# Design review: an antibody Fv against an RsbU N-terminal domain protein

The target was the phosphoserine phosphatase RsbU N-terminal domain-containing protein from Actinomycetes.

Target sequence: MTGLDDLTRDYRAAFLRYLPRREEAPLHHGYEIGRTAFIDGLSMLELARVHHEVFLEVLRDVSSEDLPKVATAASEFFLEVLATYDMAQRGFHERA

Starting Fv, numbered sequentially along each chain: VH: QVQLQQSGPRLVRPSQTLSLTCAISGDSVSSTSAMWSWIRQSPSRGLEWLGRTSYRSEWDNDYAVSVKSRITVNPDTSRNQFTLQLNSVTPEDTALYYCAREGIDSEYGDTYIDYWGQGTLVTVSS VL: QSALTQPASVSGSPGQSITISCTGTSSNSILMEMVSWYQQHPDKAPKVLLYEVSKRPSGVSSRFSGSKSGNTASLTISGLQAEDQADYHCSSHAGVLGEVFGGGTKLTVL

A model of the two together, with the target as the first chain:
């Protein structure tokens, strides 16, 4: 079992908890996933691939009527996951 | 501690509207830590989730695809209850109907059905 | 036709352990991430045993445990007792905004 498989499992669980109600707790877990991935040196592109995989899995069962709601939740969650990468990029550019 | 008490007619004629009410004690229908659902059970279909209403900053509804065109779930905050309306019923809607609470775990945001009403057997027959 | 498949019946003797399976479709294993298990005695409403595969709400006996592997979630009942004779239902909300239930499993205690 690879570290990417573990990441995908954790990402999937947090996203599925977030999706029905968009609660603060699973959103914070998304942030922690992104923070841990950043500290472990994971590429932002690999993290984006994990997001896409999970989102496509969810979309298989989403009706067209629910799609805007699900897509909005997915966007919110992914932005939270990327927070540490964004902060690090801003910090790097400010020092330059 | 949370109790769900169902009421409503047990016989409904085809093409009419099935209406059931679920009264809540020990919690509020507007609680942000819960969602309020209707589920039915029949020998041929087993347990079938129908839909729910929930409140966070506004009221939101989710409905099963199989009944989405016919179903409405409404909260009533003044009476602390929620209702099921299922339009244009057929004999295939004959089932034991439950109202239910889907609790939301504060630590991780997990959801599961933690309280069920007593059940109401509704027969759709002429 | 349910997206979750359970055996129609299982049986065991008092004191034994038994396992009830809940299998999703091979094309979408995401349903197995958020599996809950409900026990239903005759003429009673269901009651939750486990949620999120293996988490046990307060008041549920530790004889009930859950696991998953690949596209199958499992409920295990250890130290089988006569009172465990009931119907058992798995459910999931993964990949959808509502719940999906399995067809149910009747457990007979011999």
């Amino acid at each position: 079992m690879t570290g990417l498989d573990d990441l995908t499992r954790d990402y999937r669980a947090a996203f599925l908890r977030y999706l029905p109600r968009r609660e603060e707790a699973p959103l914070h877990h998304g942030y922690e996933i992104g923070r841990t991935a950043f500290i472990d040196g994971l590429s932002m592109l690999e993290l984006a691939r994990v997001h896409h995989e999970v989102f496509l899995e969810v979309l298989r069962d989403v009706s067209s009527e629910d799609l805007p709601k699900v897509a909005t939740a997915a966007s919110e969650f992914f932005l939270e996951v990327l927070a540490t990468y964004d902060m690090a990029q801003r910090g790097f550019h400010e020092r330059a | 501690q949370v109790q769900l008490q169902q009421s409503g007619p047990r016989l409904v004629r085809p093409s009419q509207t099935l209406s059931l009410t679920c009264a809540i004690s020990g919690d509020s229908v507007s609680s942000t830590s819960a969602m309020w659902s209707w589920i039915r059970q029949s020998p041929s279909r087993g347990l079938e989730w129908l839909g729910r209403t929930s409140y966070r900053s506004e009221w939101d509804n989710d409905y099963a695809v199989s009944v989405k065109s016919r179903i409405t779930v409404n909260p009533d905050t003044s009476r602390n209850q929620f209702t099921l309306q299922l339009n244009s019923v057929t004999p295939e809607d004959t089932a034991l109907y439950y109202c239910a609470r889907e609790g939301i775990d504060s630590e991780y945001g997990d959801t599961y059905i933690d309280y069920w009403g007593q059940g109401t057997l509704v027969t759709v027959s002429s | 036709q349910s997206a979750l498949t359970q055996p129609a019946s299982v049986s065991g003797s008092p004191g034994q352990s038994i396992t009830i399976s809940c299998t999703g479709t091979s094309s979408n294993s995401i349903l197995m991430e958020m599996v809950s298990w409900y026990q239903q005695h005759p003429d009673k409403a269901p009651k939750v045993l486990l949620y999120e595969v293996s988490k046990r709400p307060s008041g549920v006996s530790s004889r009930f445990s859950g696991s998953k592997s690949g596209n199958t979630a499992s409920l295990t009942i250890s130290g089988l007792q006569a009172e465990d004779q009931a119907d058992y239902h798995c459910s999931s909300h993964a990949g959808v905004l509502g719940e999906v239930f399995g067809g149910g499993t009747k457990l007979t205690v011999l």

All structures and binding outcomes described here were predicted by computation, and none was measured in an assay.

## CDR-H2 and the light-chain loops

The first candidate carried heavy Y55P/light S27L. Heavy Y55 had only grazed target R21, and light S27 had no lasting contact. For this variant, predicted affinity fell relative to the starting design, which remained the baseline. No reliable pose emerged, so contacts could not explain the loss. Proline may have distorted CDR-H2, but the two swaps were not separated.

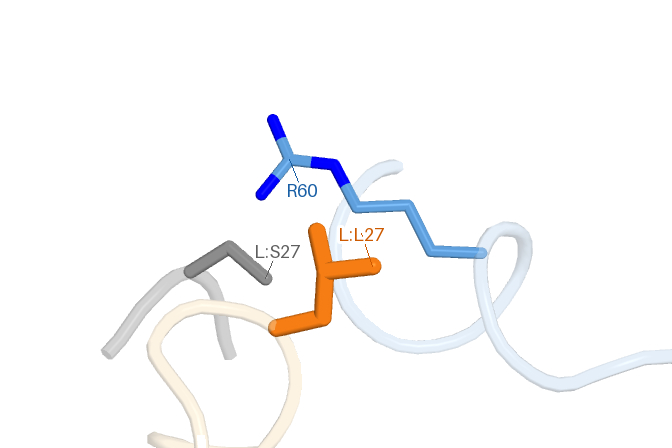
Light S27L near target R60, with the old side chain in gray, the new one in orange and the target in blue. Each close-up shows one of several predicted models, with close polar atoms joined by dashes; the text counts only contacts that most of the models share.

Next came heavy N61S/light A94I. Heavy N61 had brushed target K69, while light A94 had rested against target L16. Under these swaps, modelled affinity hardly moved, and neither was kept. The serine still brushed K69, but the isoleucine made no consistent contact, which suggested that the alanine's contact with L16 had contributed little.

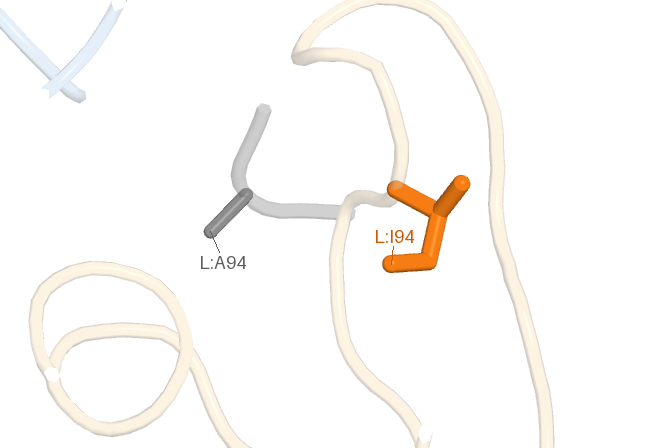
Light A94I, with the old binder laid onto the new pose and no target residue close enough to draw.

Light M34F changed a CDR-L1 methionine that lay against target A13, L16 and R17. This swap left predicted affinity about as it was, and the baseline stood. The phenylalanine kept L16 and R17 but not A13, and light I30, E33 and A94 lost contacts with target E57, R12 and L16, respectively. This stretch of helix seemed to accept either hydrophobic side chain.

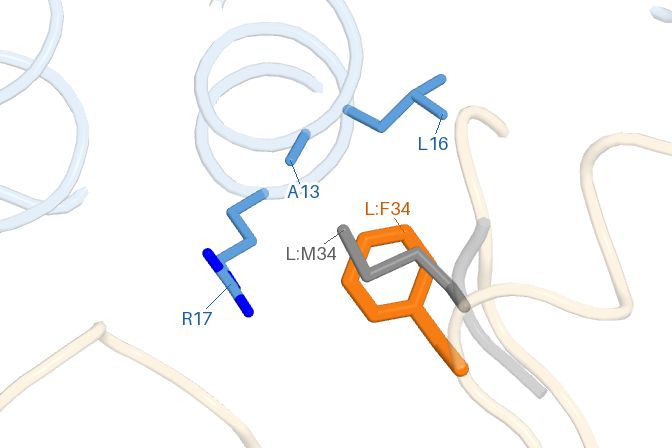
Light M34F beside target A13, L16 and R17.

## The target's L16 helix and R21 loop

The phenylalanine returned in heavy R56K/light M34F/light H93R. Heavy R56 had hydrogen-bonded to the backbone of target R21 and R22, and had lain against target E23 in a salt bridge. Light M34 had covered target A13, L16 and R17, and light H93 had just reached target P20. For this candidate, predicted affinity rose, and it became the baseline.

Heavy K56 retained the hydrogen bonds and salt bridge, now leaning on R21. Light R93 added a hydrogen bond to the backbone of L16, while light F34 again met L16 and R17. Light V96 gained target L19 and V58, and light L97 gained P20, although light E33 and A94 lost packing. Since M34F alone had been neutral and the lysine largely repeated the arginine's role, H93R was the likeliest contributor, perhaps by seating CDR-L3. No candidate isolated it.

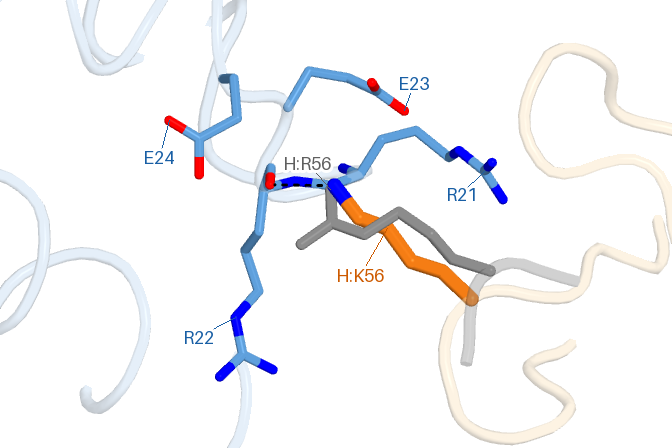
Heavy R56K beside target R21, R22, E23 and E24.

Heavy Y108E put an acid in place of a CDR-H3 tyrosine that skimmed target R17, A25 and P26. Under this swap, computed affinity stayed about level, and the tyrosine was retained. The glutamate skimmed the same residues without forming a salt bridge to R17, so the position was probably too peripheral for its charge to matter.

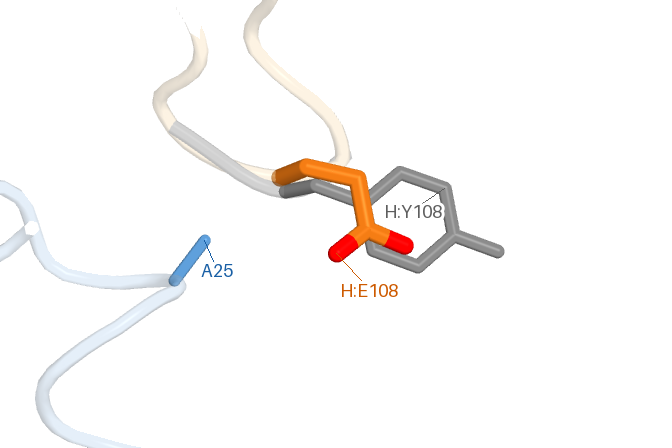
Heavy Y108E near target A25.

Heavy K56V/light V96Q altered both the lysine that engaged target R21, R22 and E23 and the valine that sat against target L19 and V58. The pair weakened predicted affinity and was dropped. Light Q96 preserved its predecessor's contacts, but heavy V56 scarcely reached R21 and E23, and heavy I104 lost E23. The missing hydrogen bonds and salt bridge were the more likely cause, though a polar glutamine on a hydrophobic patch may also have cost something.

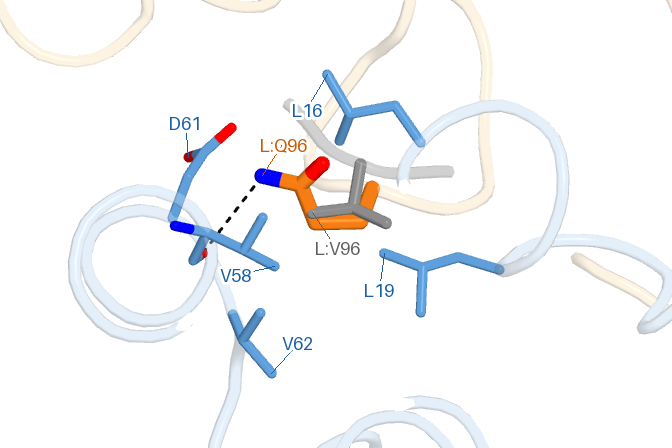
Light V96Q among target L16, L19, V58, D61 and V62.

Heavy K56L replaced that lysine alone, with its bonds to the target's R21 and R22 backbone and E23 side chain. For this variant, modelled affinity fell below the baseline, so the lysine stayed. Leucine lay against R21 and E23 but could make none of those bonds. Heavy S54 lost its hydrogen bond to R21 and heavy I104 lost E23, while heavy A34 gained a backbone hydrogen bond to R21. The loop appeared to need a positively charged hydrogen-bond donor here, with hydrophobic contact a poor substitute.

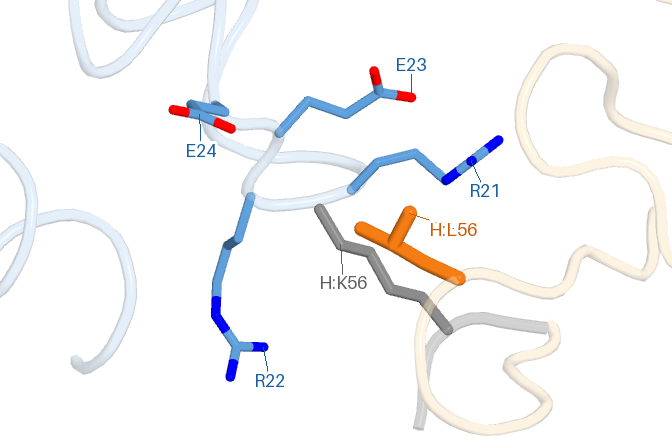
Heavy K56L beside target R21, R22, E23 and E24.

In heavy S54G/K56P, the same lysine was swapped together with a serine that hydrogen-bonded to target R21. Under these swaps, predicted affinity moved downward, and the baseline was unchanged. Glycine made no stable contact and proline only grazed target R21 and E23, although light F34 picked up target A13. Lost polar bonds again offered an explanation, possibly compounded by a change in the shape of CDR-H2.

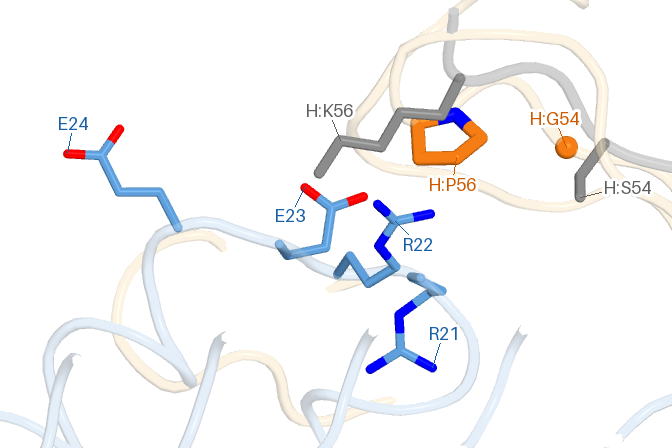
Heavy S54G/K56P with target R21, R22, E23 and E24.

## CDR-H3 and CDR-L3

Heavy G109Y/light F34N/light R93P spanned three loops. Heavy G109 had lightly touched target A25 and P26, light F34 had covered target L16 and R17, and light R93 had bonded to the L16 backbone. The combination weakened expected affinity and was set aside.

The tyrosine settled against target E23, A25 and P26, but neither new light-chain residue held a contact. Neighbouring contacts shifted both ways: light I30 gained target V58, for example, while light L97 lost target P20. Any benefit from the tyrosine was probably outweighed by the losses at light positions 34 and 93.

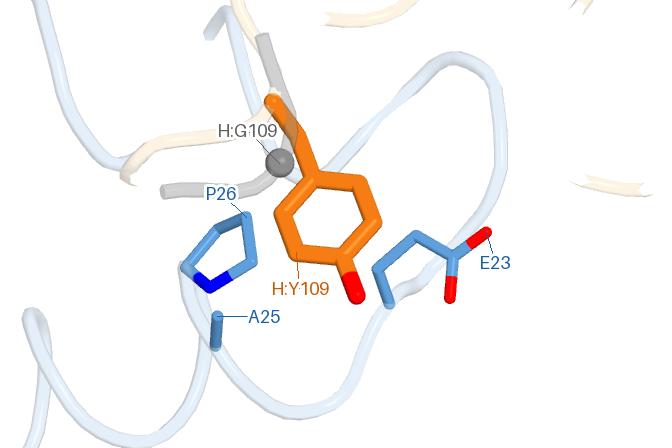
Heavy G109Y beside target E23, A25 and P26.

Heavy D60Y/heavy G109I/light R93E followed. Heavy D60 had lain against target K69 in a salt bridge, heavy G109 had skirted target A25 and P26, and light R93 had bonded to target L16. For this candidate, predicted affinity fell far below the baseline, and nothing was carried forward. With no dependable pose, the cause remained uncertain. Chemically, tyrosine could not replace the salt bridge, and glutamate could not donate arginine's hydrogen bond.

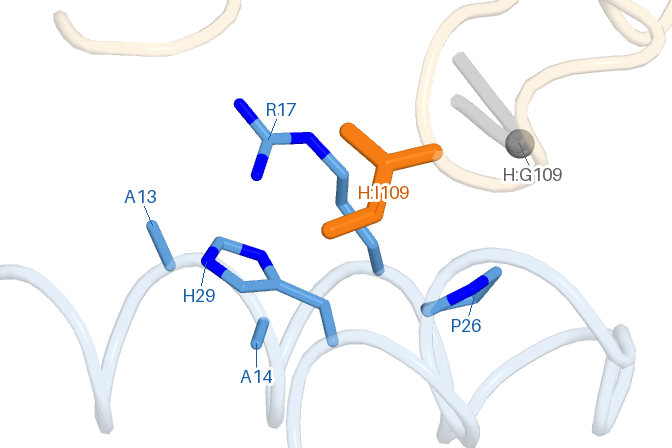
Heavy G109I, laid onto the earlier design's pose, with target A13, A14, R17, P26 and H29.

Heavy Y55F/E107K/Y108F changed residues that had glancing contacts: Y55 with target R21, E107 with target A25, and Y108 with target R17, A25 and P26. Under these swaps, modelled affinity did not appreciably move, and the baseline held. Heavy F55 made a backbone hydrogen bond to R21, while the other two remained marginal. Neither tyrosine hydroxyl nor the charge at heavy 107 seemed important.

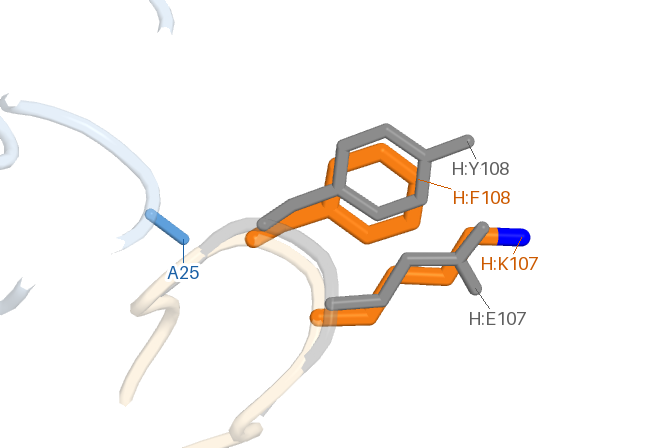
Heavy E107K/Y108F near target A25.

In heavy D60P/heavy D110Y/light R93F, the outgoing aspartates had formed salt bridges with target K69 and R17, respectively, and the arginine had bonded to the backbone of target L16. This set sharply weakened predicted affinity and was rejected. The complex could not be modelled with confidence. None of the new side chains could supply those polar interactions, but their shares of the loss were unknown.

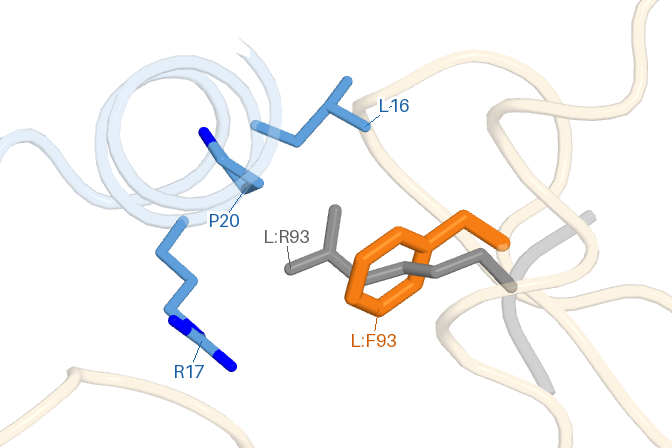
Light R93F with target L16, R17 and P20.

## Around target P20, R21 and K69

Light L97F enlarged a CDR-L3 leucine that touched target P20 and D66. For this variant, predicted affinity rose, and it became the baseline. Phenylalanine kept both contacts and extended to target K69 and V70, while light V96 traded target V58 for P20. As the only swap, it could be credited with the gain, probably because the broader ring better filled the space between P20 and the helix bearing V70.

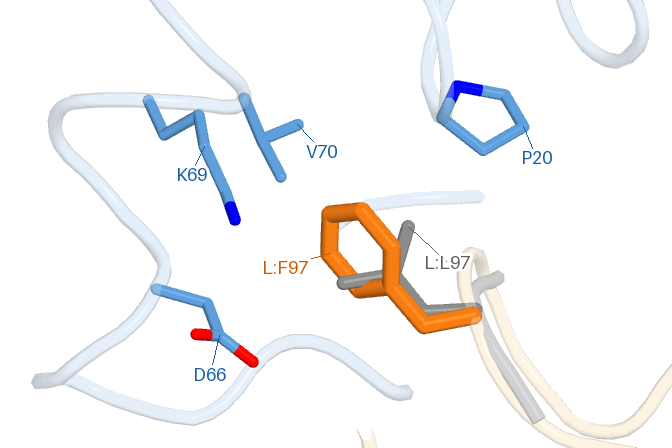
Light L97F among target P20, D66, K69 and V70.

Heavy K56L/heavy D60E/light R93P was built on that baseline. Heavy K56 had bonded to target R21, R22 and E23, heavy D60 had only brushed target K69 in this model, and light R93 had both touched and hydrogen-bonded to target L16. Under these swaps, computed affinity moved steeply downward, and none was kept. Heavy E60 formed a salt bridge with K69, but heavy L56 merely rested on E23 and light P93 had no persistent contact. The bridge apparently could not offset the loss of both backbone anchors.

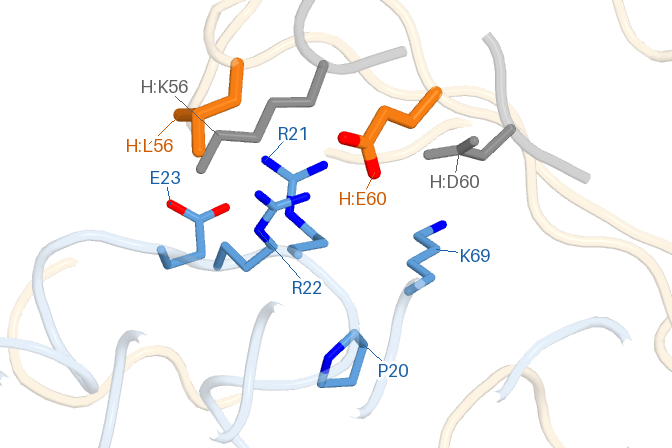
Heavy K56L/D60E with target P20, R21, R22, E23 and K69.

Heavy M35T/light L31Y replaced a methionine lying against target R21 and a leucine with no regular target contact. The pair improved predicted affinity and was adopted. Threonine still met R21, the tyrosine reached target L16, and light I30 regained target V58, although heavy K56 lost its hydrogen bond to the R21 backbone. Fuller coverage of the hydrophobic surface around L16 was a plausible reason, but neither swap was tried alone.

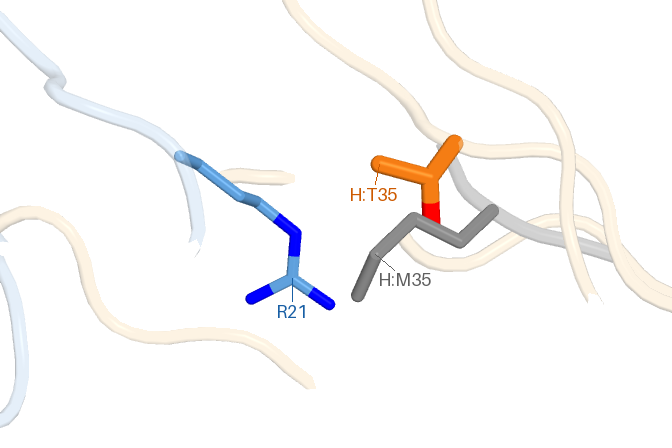
Heavy M35T beside target R21.

## The interface as a whole

That candidate was the best overall, with predicted binding far better than the start. It carried heavy M35T/R56K and light L31Y/M34F/H93R/L97F, and its interface was modelled with confidence.

Final sequence: VH: QVQLQQSGPRLVRPSQTLSLTCAISGDSVSSTSATWSWIRQSPSRGLEWLGRTSYKSEWDNDYAVSVKSRITVNPDTSRNQFTLQLNSVTPEDTALYYCAREGIDSEYGDTYIDYWGQGTLVTVSS VL: QSALTQPASVSGSPGQSITISCTGTSSNSIYMEFVSWYQQHPDKAPKVLLYEVSKRPSGVSSRFSGSKSGNTASLTISGLQAEDQADYHCSSRAGVFGEVFGGGTKLTVL

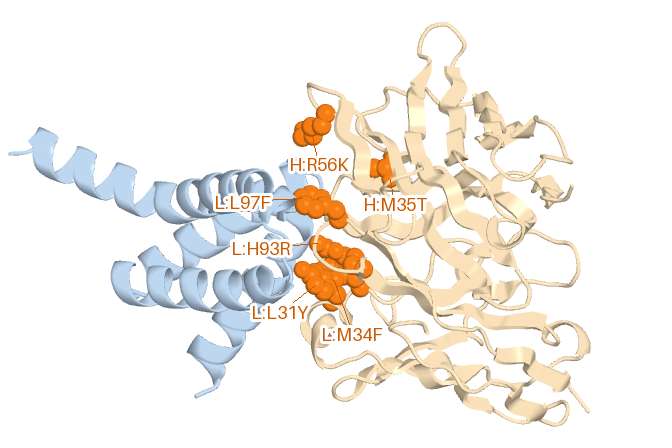
The whole final complex, with the target in pale blue, the binder in pale orange and side chains that differ from the start as orange spheres.

The predictions favored hydrophobic and aromatic light-chain residues over two target patches. Light I30, Y31 and F34 surrounded target L16, with methionine serving about as well at 34. Light V96 and F97 together covered target L19, P20, D66, K69 and V70, and phenylalanine at 97 was the only gain traced to a single swap.

Around those patches, the predictions favored complementary charges and donors to the target backbone. Heavy D110 and light E52 paired with target R17, heavy D60 and D62 with target K69, and heavy K68 with target E65, while light R93 bonded to the L16 backbone. At the target's R21 loop, heavy T35 and I104 supplied packing. A long, basic side chain was preferred at heavy 56, although the lysine was not among the firm contacts of the final model.

The models argued against hydrophobic residues or proline at heavy 56. Every candidate that replaced light R93, heavy D60 or heavy D110 also lost predicted affinity, though always alongside other swaps. The changes tried at heavy 61, 107 and 108 and light 94 made little predicted difference.